An antibody Fv against the transcriptional antiterminator Rof

Target, Rof from Xanthomonadaceae: MRTEHEYRPISCDFHDLLEASATQRRTAQFEVRDADGELRTLSARITDIQTRDDGEYALLDRDEEVRLDRIVSIDGARQSDYPD

Starting Fv, heavy and light variable domains: VH: QVQLVESGGGVVRPGRSLRLSCAASGFTVSDFVMNWVRQAPGKGLEWVAYIRINGNSKYYRDSVKGRFTISRDDSKNTLYLQMNSLRTEDTAVYYCARQLRRFFFSPPSDPDSAVWGLGTTVTVSS VL: DIVMTQSPLSLSVTPGEPASISCRSSQSLVYSGGNNFLDWYLQKPGHSPQLLIYLASNRASGVPDRFSGSGSGTEYTLKISRVEAEDVGVYYCMQSVDDTYTFGQGTKLEIK

Here is the predicted structure of the unmutated complex.
């Protein structure tokens, strides 16, 4: 069983990009780190962003869930380029 | 302590209606994709309907579209299946099922388990 | 609808020996991100179904490590490395990549 690190909130500016994508309901290209720490690319639409006890999650259009701090980039915009 | 308890099954004539209920405890129904799955006597499993997390998108197998409606009441933490215009081929045990959440990583505080109820029997006969 | 075809539909296994069940889909079960939206369920006699494997290869909580899933695209396999008496029942694959889900016909496993 894999151990996940504690959630680290993302910057407000990067959060705004995710919210805008969700509001526009358009398919976006993501880079995401999976449970093994491997970088994966996917094409998906965010249907909601939810706050839960253990962090914030993007819900995708096949009911996959990604914790926001695992999103490396959306449509080429890298999270690391949006410091707090 | 996660539980699903179905109720509302019974024996009815074709053309009648029944409403199945699935009372959930130990979790919040709206946090999960919830399914109805049925099994005719001596037959295999057949998916009937699901309702997605958020947005309330609902999906049905073709043979029940227009006759069955899946819904949930968040205040009662209960899933429903309204079955109208019942046919003899709808005779089955109906299971309520919580679908496993699909994470790219396992959250530490929410161990994955799929949960099924014990089922409620619907018999449609003349 | 995506058609799910299981093979074999029935098998008898000597305790301690391996078993293998295949599931073929009429369309790819891969979605964008590379996940294979194929689950395996076991229904023991007189019981509700229980999840064994999700997303083709991940064991559900509490499932013994003698169960393993593999495959991608349109072909999937469930393996039991050493069958035990408690493994009897009907095994189903199910796809959840589409807007409508479908089960395979089921594979009944019996002990010789």
């Amino acid at each position: 069983m894999r151990t996940e690190h504690e959630y680290r909130p993302i910057s407000c500016d990067f959060h705004d990009l995710l919210e805008a994508s969700a509001t526009q309901r358009r398919t976006a290209q993501f880079e995401v780190r999976d449970a093994d720490g491997e970088l994966r690319t996917l094409s998906a639409r965010i249907t909601d962003i939810q706050t839960r006890d253990d962090g914030e999650y993007a819900l995708l259009d096949r009911d996959e869930e990604v914790r926001l701090d695992r999103i490396v980039s959306i449509d080429g915009a890298r999270q690391s380029d949006y410091p707090d | 302590q996660v539980q699903l308890v179905e109720s509302g099954g019974g024996v009815v004539r074709p053309g009648r209606s029944l409403r199945l209920s699935c009372a959930a405890s130990g979790f919040t129904v709206s946090d999960f994709v919830m399914n109805w799955v049925r099994q005719a006597p001596g037959k295999g499993l057949e998916w009937v309907a699901y309702i997605r997390i958020n947005g309330n998108s609902k999906y049905y197998r073709d043979s029940v579209k227009g006759r069955f409606t899946i819904s949930r009441d968040d205040s009662k933490n209960t899933l429903y299946l309204q079955m109208n215009s019942l046919r003899t081929e709808d005779t089955a045990v109906y299971y309520c099922a919580r679908q496993l959440r699909r994470f790219f990583f396992s959250p530490p505080s929410d161990p994955d388990s799929a949960v099924w109820g014990l089922g409620t029997t619907v018999t449609v006969s003349s | 609808d995506i058609v799910m075809t299981q093979s074999p539909l029935s098998l008898s296994v000597t305790p301690g020996e391996p078993a293998s069940i295949s599931c073929r889909s009429s369309q790819s079960l891969v979605y964008s991100g590379g996940n294979n939206f194929l689950d395996w369920y076991l229904q023991k006699p007189g019981h509700s179904p229980q999840l064994l494997i999700y997303l083709a290869s991940n064991r559900a909580s509490g499932v013994p490590d003698r169960f393993s899933g593999s495959g991608s695209g349109t072909e999937y396999t469930l393996k039991i490395s050493r069958v035990e008496a408690e493994d009897v029942g009907v095994y189903y694959c199910m796809q959840s990549v589409d807007d409508t889900y479908t089960f395979g016909q089921g594979t009944k496993l019996e002990i010789k």

The site lay mainly on the target's strands. It combined an acidic stretch (D61, D63, E64, E65), interrupted by the loop residue R62, with hydrophobic side chains such as L42, Y57, L59 and V66. Every structure and binding outcome described here was computed rather than measured. Binder residues are marked heavy or light and numbered sequentially along each chain, not by an antibody convention.

1. The swap heavy N54H replaced a CDR-H2 asparagine that lay against target D48 and hydrogen-bonded to it. On assessment, the mutant was predicted to underperform the starting design and was set aside. The histidine could not be placed reliably, but its larger ring may have been unable to reproduce the amide's hydrogen-bond geometry.

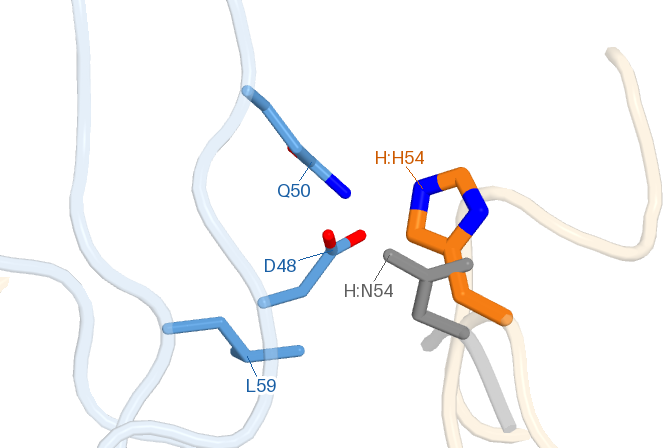
Heavy N54H near target D48, Q50 and L59, with the old side chain gray, the new one orange and target residues blue. In every panel, a dashed line is a polar contact in that particular model; a bond that most other predictions lack is treated as absent in the text.

2. Heavy P107Q changed a CDR-H3 proline that had no persistent contact with the target. With this swap, recognition was expected to continue essentially unaltered, and the proline stayed. Glutamine found no lasting partner either, which suggested that the position contributed little directly.

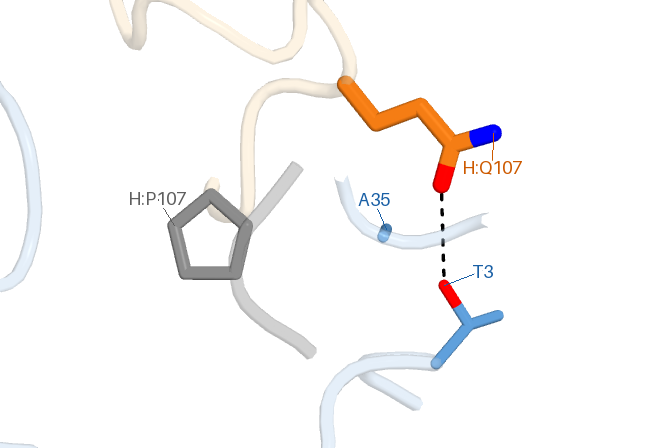
Heavy P107Q near target T3 and A35, with the old binder laid onto the new pose.

3. Light Y31K and S32N were made together in CDR-L1. The tyrosine had hydrogen-bonded to target D61 and rested against target R62, while the serine bonded to the backbone of target S43. The mutant was predicted to bind more loosely than the starting design and was dropped. No dependable pose emerged. Trading an aromatic ring for a positive charge beside an arginine was a plausible cost, but neither swap was tested alone.

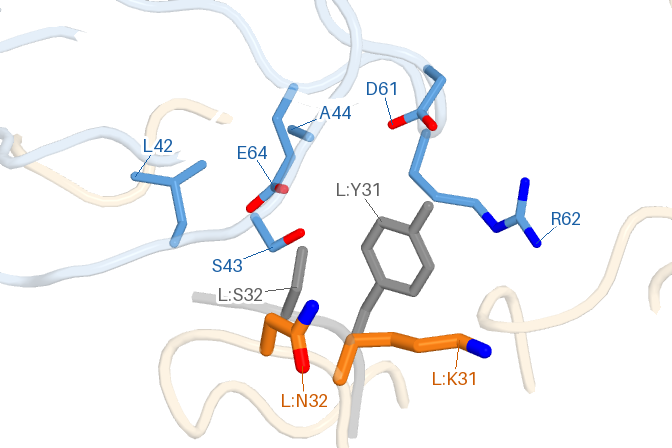
Light Y31K and S32N, laid onto the earlier design's pose, near target S43, D61, R62 and E64.

4. Heavy I53L was paired with heavy R102K. The isoleucine had touched target L59; the arginine had hydrogen-bonded to the backbone of target R62, lain along target E64 and paired its main chain with that of target E65. The computed verdict was that binding worsened, so the starting design stood. The complex was too uncertain to interpret, although these conservative swaps did alter both branching and hydrogen-bonding capacity.

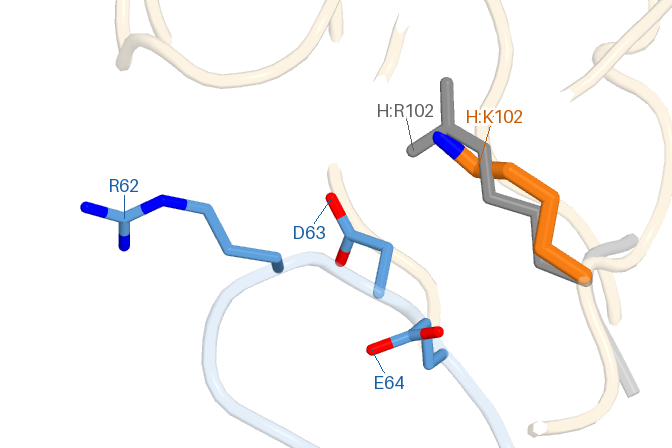
Heavy R102K beside target R62, D63 and E64.

5. Heavy S109G removed a CDR-H3 side chain that made no regular contact with the target. Its predicted effect on binding was about neutral, and it was not retained. Glycine also stayed unengaged, so neither the lost hydroxyl nor the added flexibility appeared to matter much.

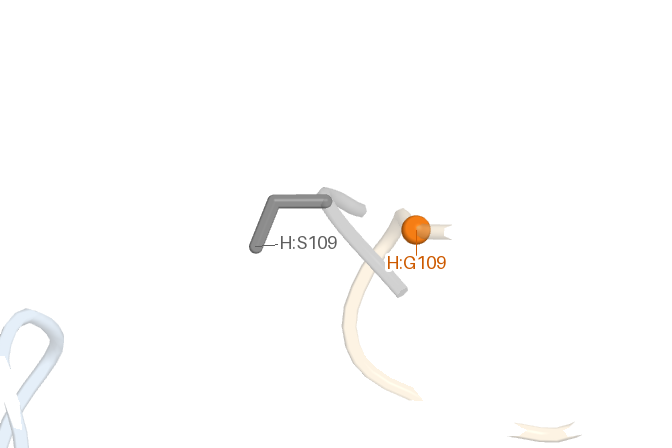
Heavy S109G, with the old binder laid onto the new pose and no target residue close enough to draw.

6. Heavy F104L replaced a CDR-H3 phenylalanine that contacted target V32, R40, L42, E64 and V66 and shared a main-chain hydrogen bond with target E65. The mutant was predicted to outperform the starting design by a wide margin and became the best design so far. Leucine kept that bond and the contacts with target L42, E64 and V66. Heavy R101 now leaned on target R52 and E65, and the backbone of heavy D31 bonded to target R52. A smaller hydrophobic side chain probably let the loop seat better, even though it reached less of the target itself.

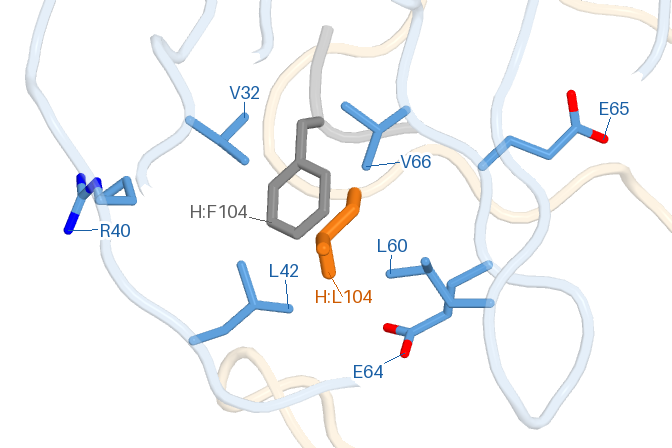
Heavy F104L among target V32, R40, L42, E64, E65 and V66.

7. Heavy L104K put a charge where leucine had nestled against target L42, E64 and V66. With this swap, recognition was expected to deteriorate sharply, and leucine was kept. No reliable pose was obtained. Burying an ammonium group beside hydrophobic residues probably cost more than the nearby glutamates could repay.

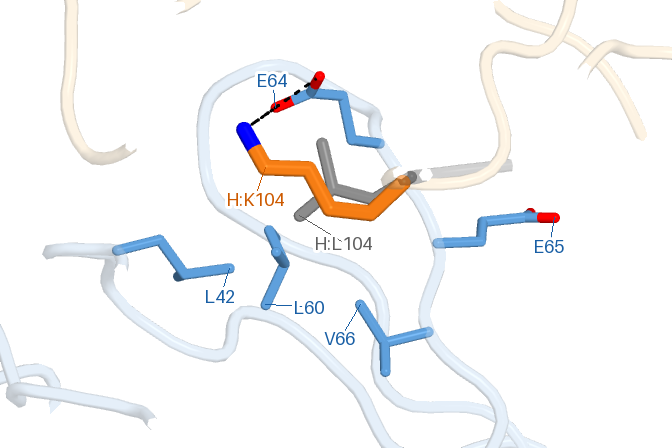
Heavy L104K near target L42, L60, E64 and V66.

8. Light S96T and D98N altered CDR-L3 residues that only grazed target R62. The mutant was predicted to bind much like the best design so far and was not adopted. The asparagine still brushed target R62, while the threonine had no stable partner. Light F37 gained contact with target R62 and heavy S106 lost contact with target A35, apparently to little net effect.

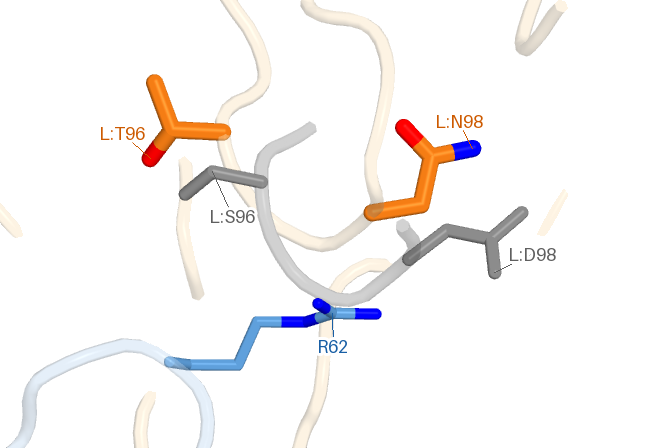
Light S96T and D98N beside target R62.

9. Heavy F103L replaced a CDR-H3 ring that rested on target Y57. The computed verdict was improved binding, and the swap was carried forward. Leucine touched both target Y57 and E65, although heavy R101 no longer lay against target E65, nor heavy S106 against target A35. A compact aliphatic group seemed to fit this surface better than an aromatic ring.

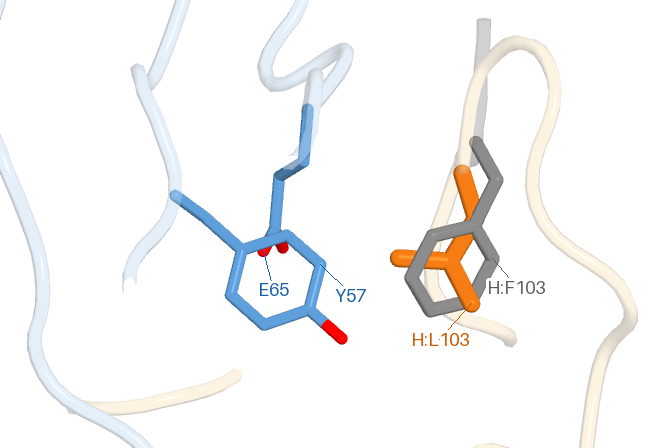
Heavy F103L beside target Y57 and E65.

10. Heavy R52E was combined with heavy P107E. The CDR-H2 arginine had formed a salt bridge with target D63 and pressed against target R62 despite their like charges; the proline had skimmed target E4. The predicted effect was strongly unfavorable, and both swaps were discarded. Heavy E52 paired with target R45 instead, and heavy E107 found no lasting partner. Heavy I53 lost its hold on target D63, and heavy D31 its bond to target R52. Charge reversal beside the acidic stretch was the likelier cause, though it was not isolated.

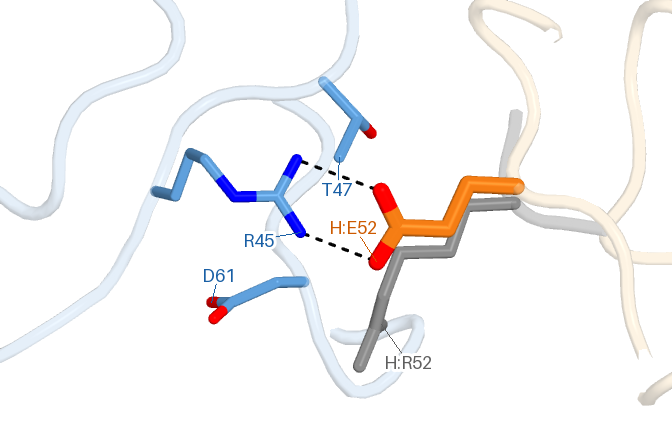
Heavy R52E near target R45, T47 and D61, with the old binder laid onto the new pose.

11. Heavy S106R and light S32H replaced serines, the first hydrogen-bonded to target R70 and the second in glancing contact with target L42 and E64. On assessment, the mutant was predicted to underperform the best design so far and was left behind. The histidine bonded to target E64 and the light D98 backbone to target R62, but the new arginine held no contact. Losing the bond to target R70, with a like charge brought nearby, may have outweighed those gains, although either swap could have contributed.

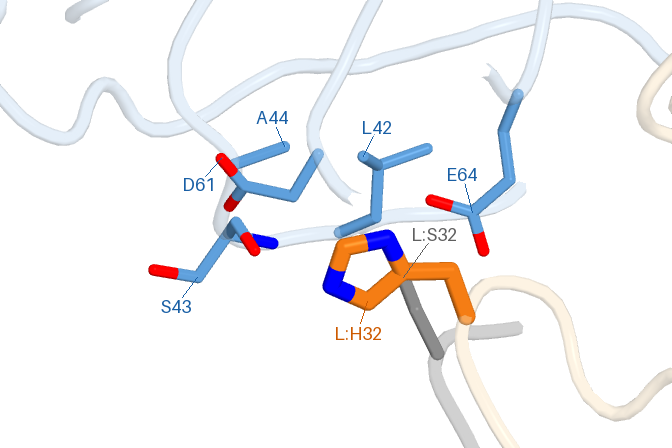
Light S32H near target L42, S43, D61 and E64.

12. Heavy L103Y placed a phenol ring where leucine had met target Y57 and E65. With this swap, recognition was expected to deteriorate greatly, so leucine remained. Tyrosine reached the same partners, and heavy R101 and light Y31 gained contact with target E65 and D61, respectively. However, the backbone bonds from heavy D31 to target R52 and from heavy I53 to target D63 disappeared, as did the packing of heavy R52 against target R62. The bulkier ring probably shifted the neighboring loops, consistent with leucine's predicted advantage over phenylalanine.

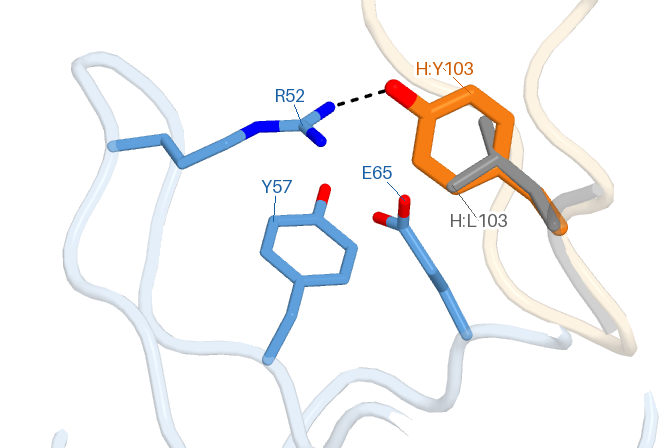
Heavy L103Y beside target R52, Y57 and E65.

13. Heavy P107N replaced the proline that lightly touched target E4. The mutant was predicted to bind about as tightly as the best design so far and was not kept. Asparagine merely brushed target M1 and R2, again suggesting a tolerant position at the rim.

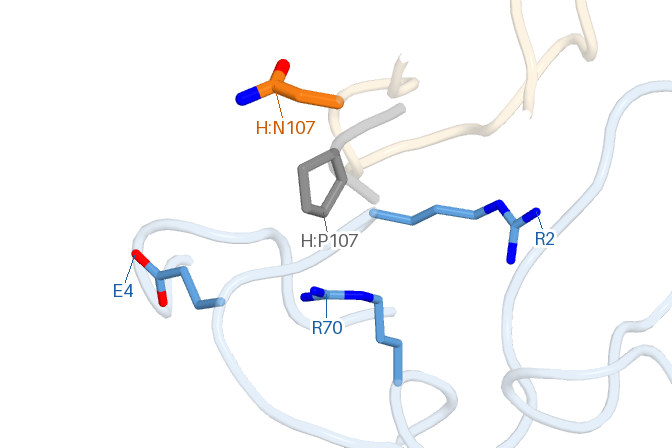
Heavy P107N near target R2, E4 and R70.

14. Heavy I53L was paired with light D99S. The isoleucine had contacted target L59 and D63, bonding to the latter through its backbone, and the aspartate had formed a salt bridge with target R62. The computed verdict was steady binding, and neither swap was adopted. Leucine retained only target L59, the salt bridge vanished, and heavy R52 drew away from target R62. That relief of like charges may have compensated, along with a light N35 bond to target E64 and light F37 contact with target R62. The result hinted that heavy R102K had been the costlier swap in mutant 4, although the backgrounds differed.

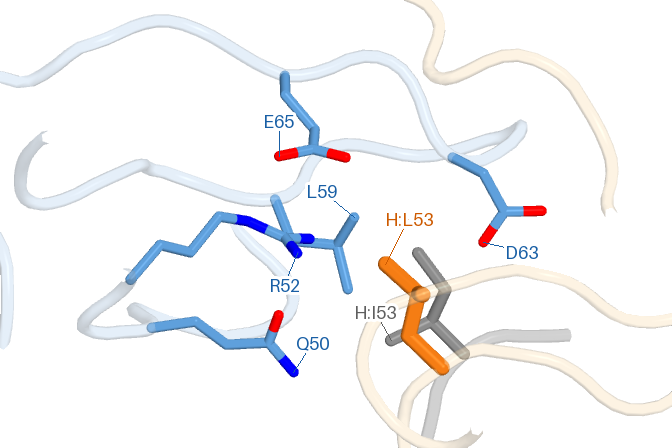
Heavy I53L near target Q50, R52, L59 and D63.

15. Heavy D31E and S106V changed a CDR-H1 aspartate whose backbone bonded to target R52 and the serine that bonded to target R70. The predicted effect was favorable for binding, and both were kept. Glutamate preserved the backbone bond, while valine settled against target A35 and R70; heavy I53 lost its packing against target D63. The added nonpolar contact offered a plausible explanation, but the credit belonged to the pair.

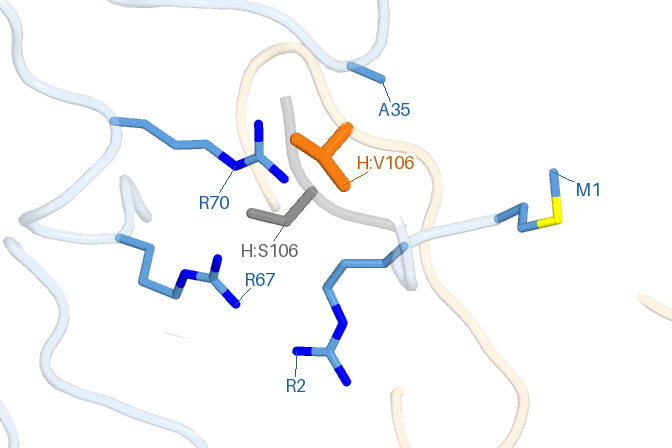
Heavy S106V near target R2, A35, R67 and R70.

The best design overall carried heavy D31E, F103L, F104L and S106V, and was predicted to bind far better than the start.

Final Fv: VH: QVQLVESGGGVVRPGRSLRLSCAASGFTVSEFVMNWVRQAPGKGLEWVAYIRINGNSKYYRDSVKGRFTISRDDSKNTLYLQMNSLRTEDTAVYYCARQLRRLLFVPPSDPDSAVWGLGTTVTVSS VL: DIVMTQSPLSLSVTPGEPASISCRSSQSLVYSGGNNFLDWYLQKPGHSPQLLIYLASNRASGVPDRFSGSGSGTEYTLKISRVEAEDVGVYYCMQSVDDTYTFGQGTKLEIK

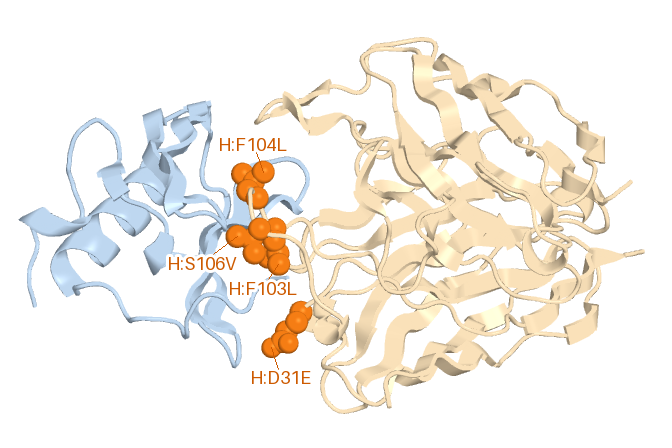
The final complex, with the target pale blue, the binder pale orange and side chains that differ from the start as orange spheres.

The predictions favored a binder whose CDR-H3 ran along the target's strand, with heavy R102 and L104 bonded main chain to main chain with target E65. Leucine was the best residue tried both at heavy 104, against target L42 and V66, and at heavy 103, against target Y57. Beyond them, heavy F105 lay against target V32, D34 and R40. A small hydrophobic valine at heavy 106 was favored together with glutamate at heavy 31.

Around this core, the favored design met target D63 and E65 with arginines at heavy 52 and 101, and flanked target R62 with the aromatic light Y31 and F37. The light D99 salt bridge appeared dispensable in the one pairing tried, and heavy 107 and 109 and light 96 and 98 accepted changes without benefit. The predictions argued against aromatic bulk at heavy 103 or 104, lysine at heavy 104 and histidine at heavy 54. Less certainly, because the swaps came in pairs, they also disfavored an acid at heavy 52, arginine at heavy 106, and lysine at heavy 102 or light 31.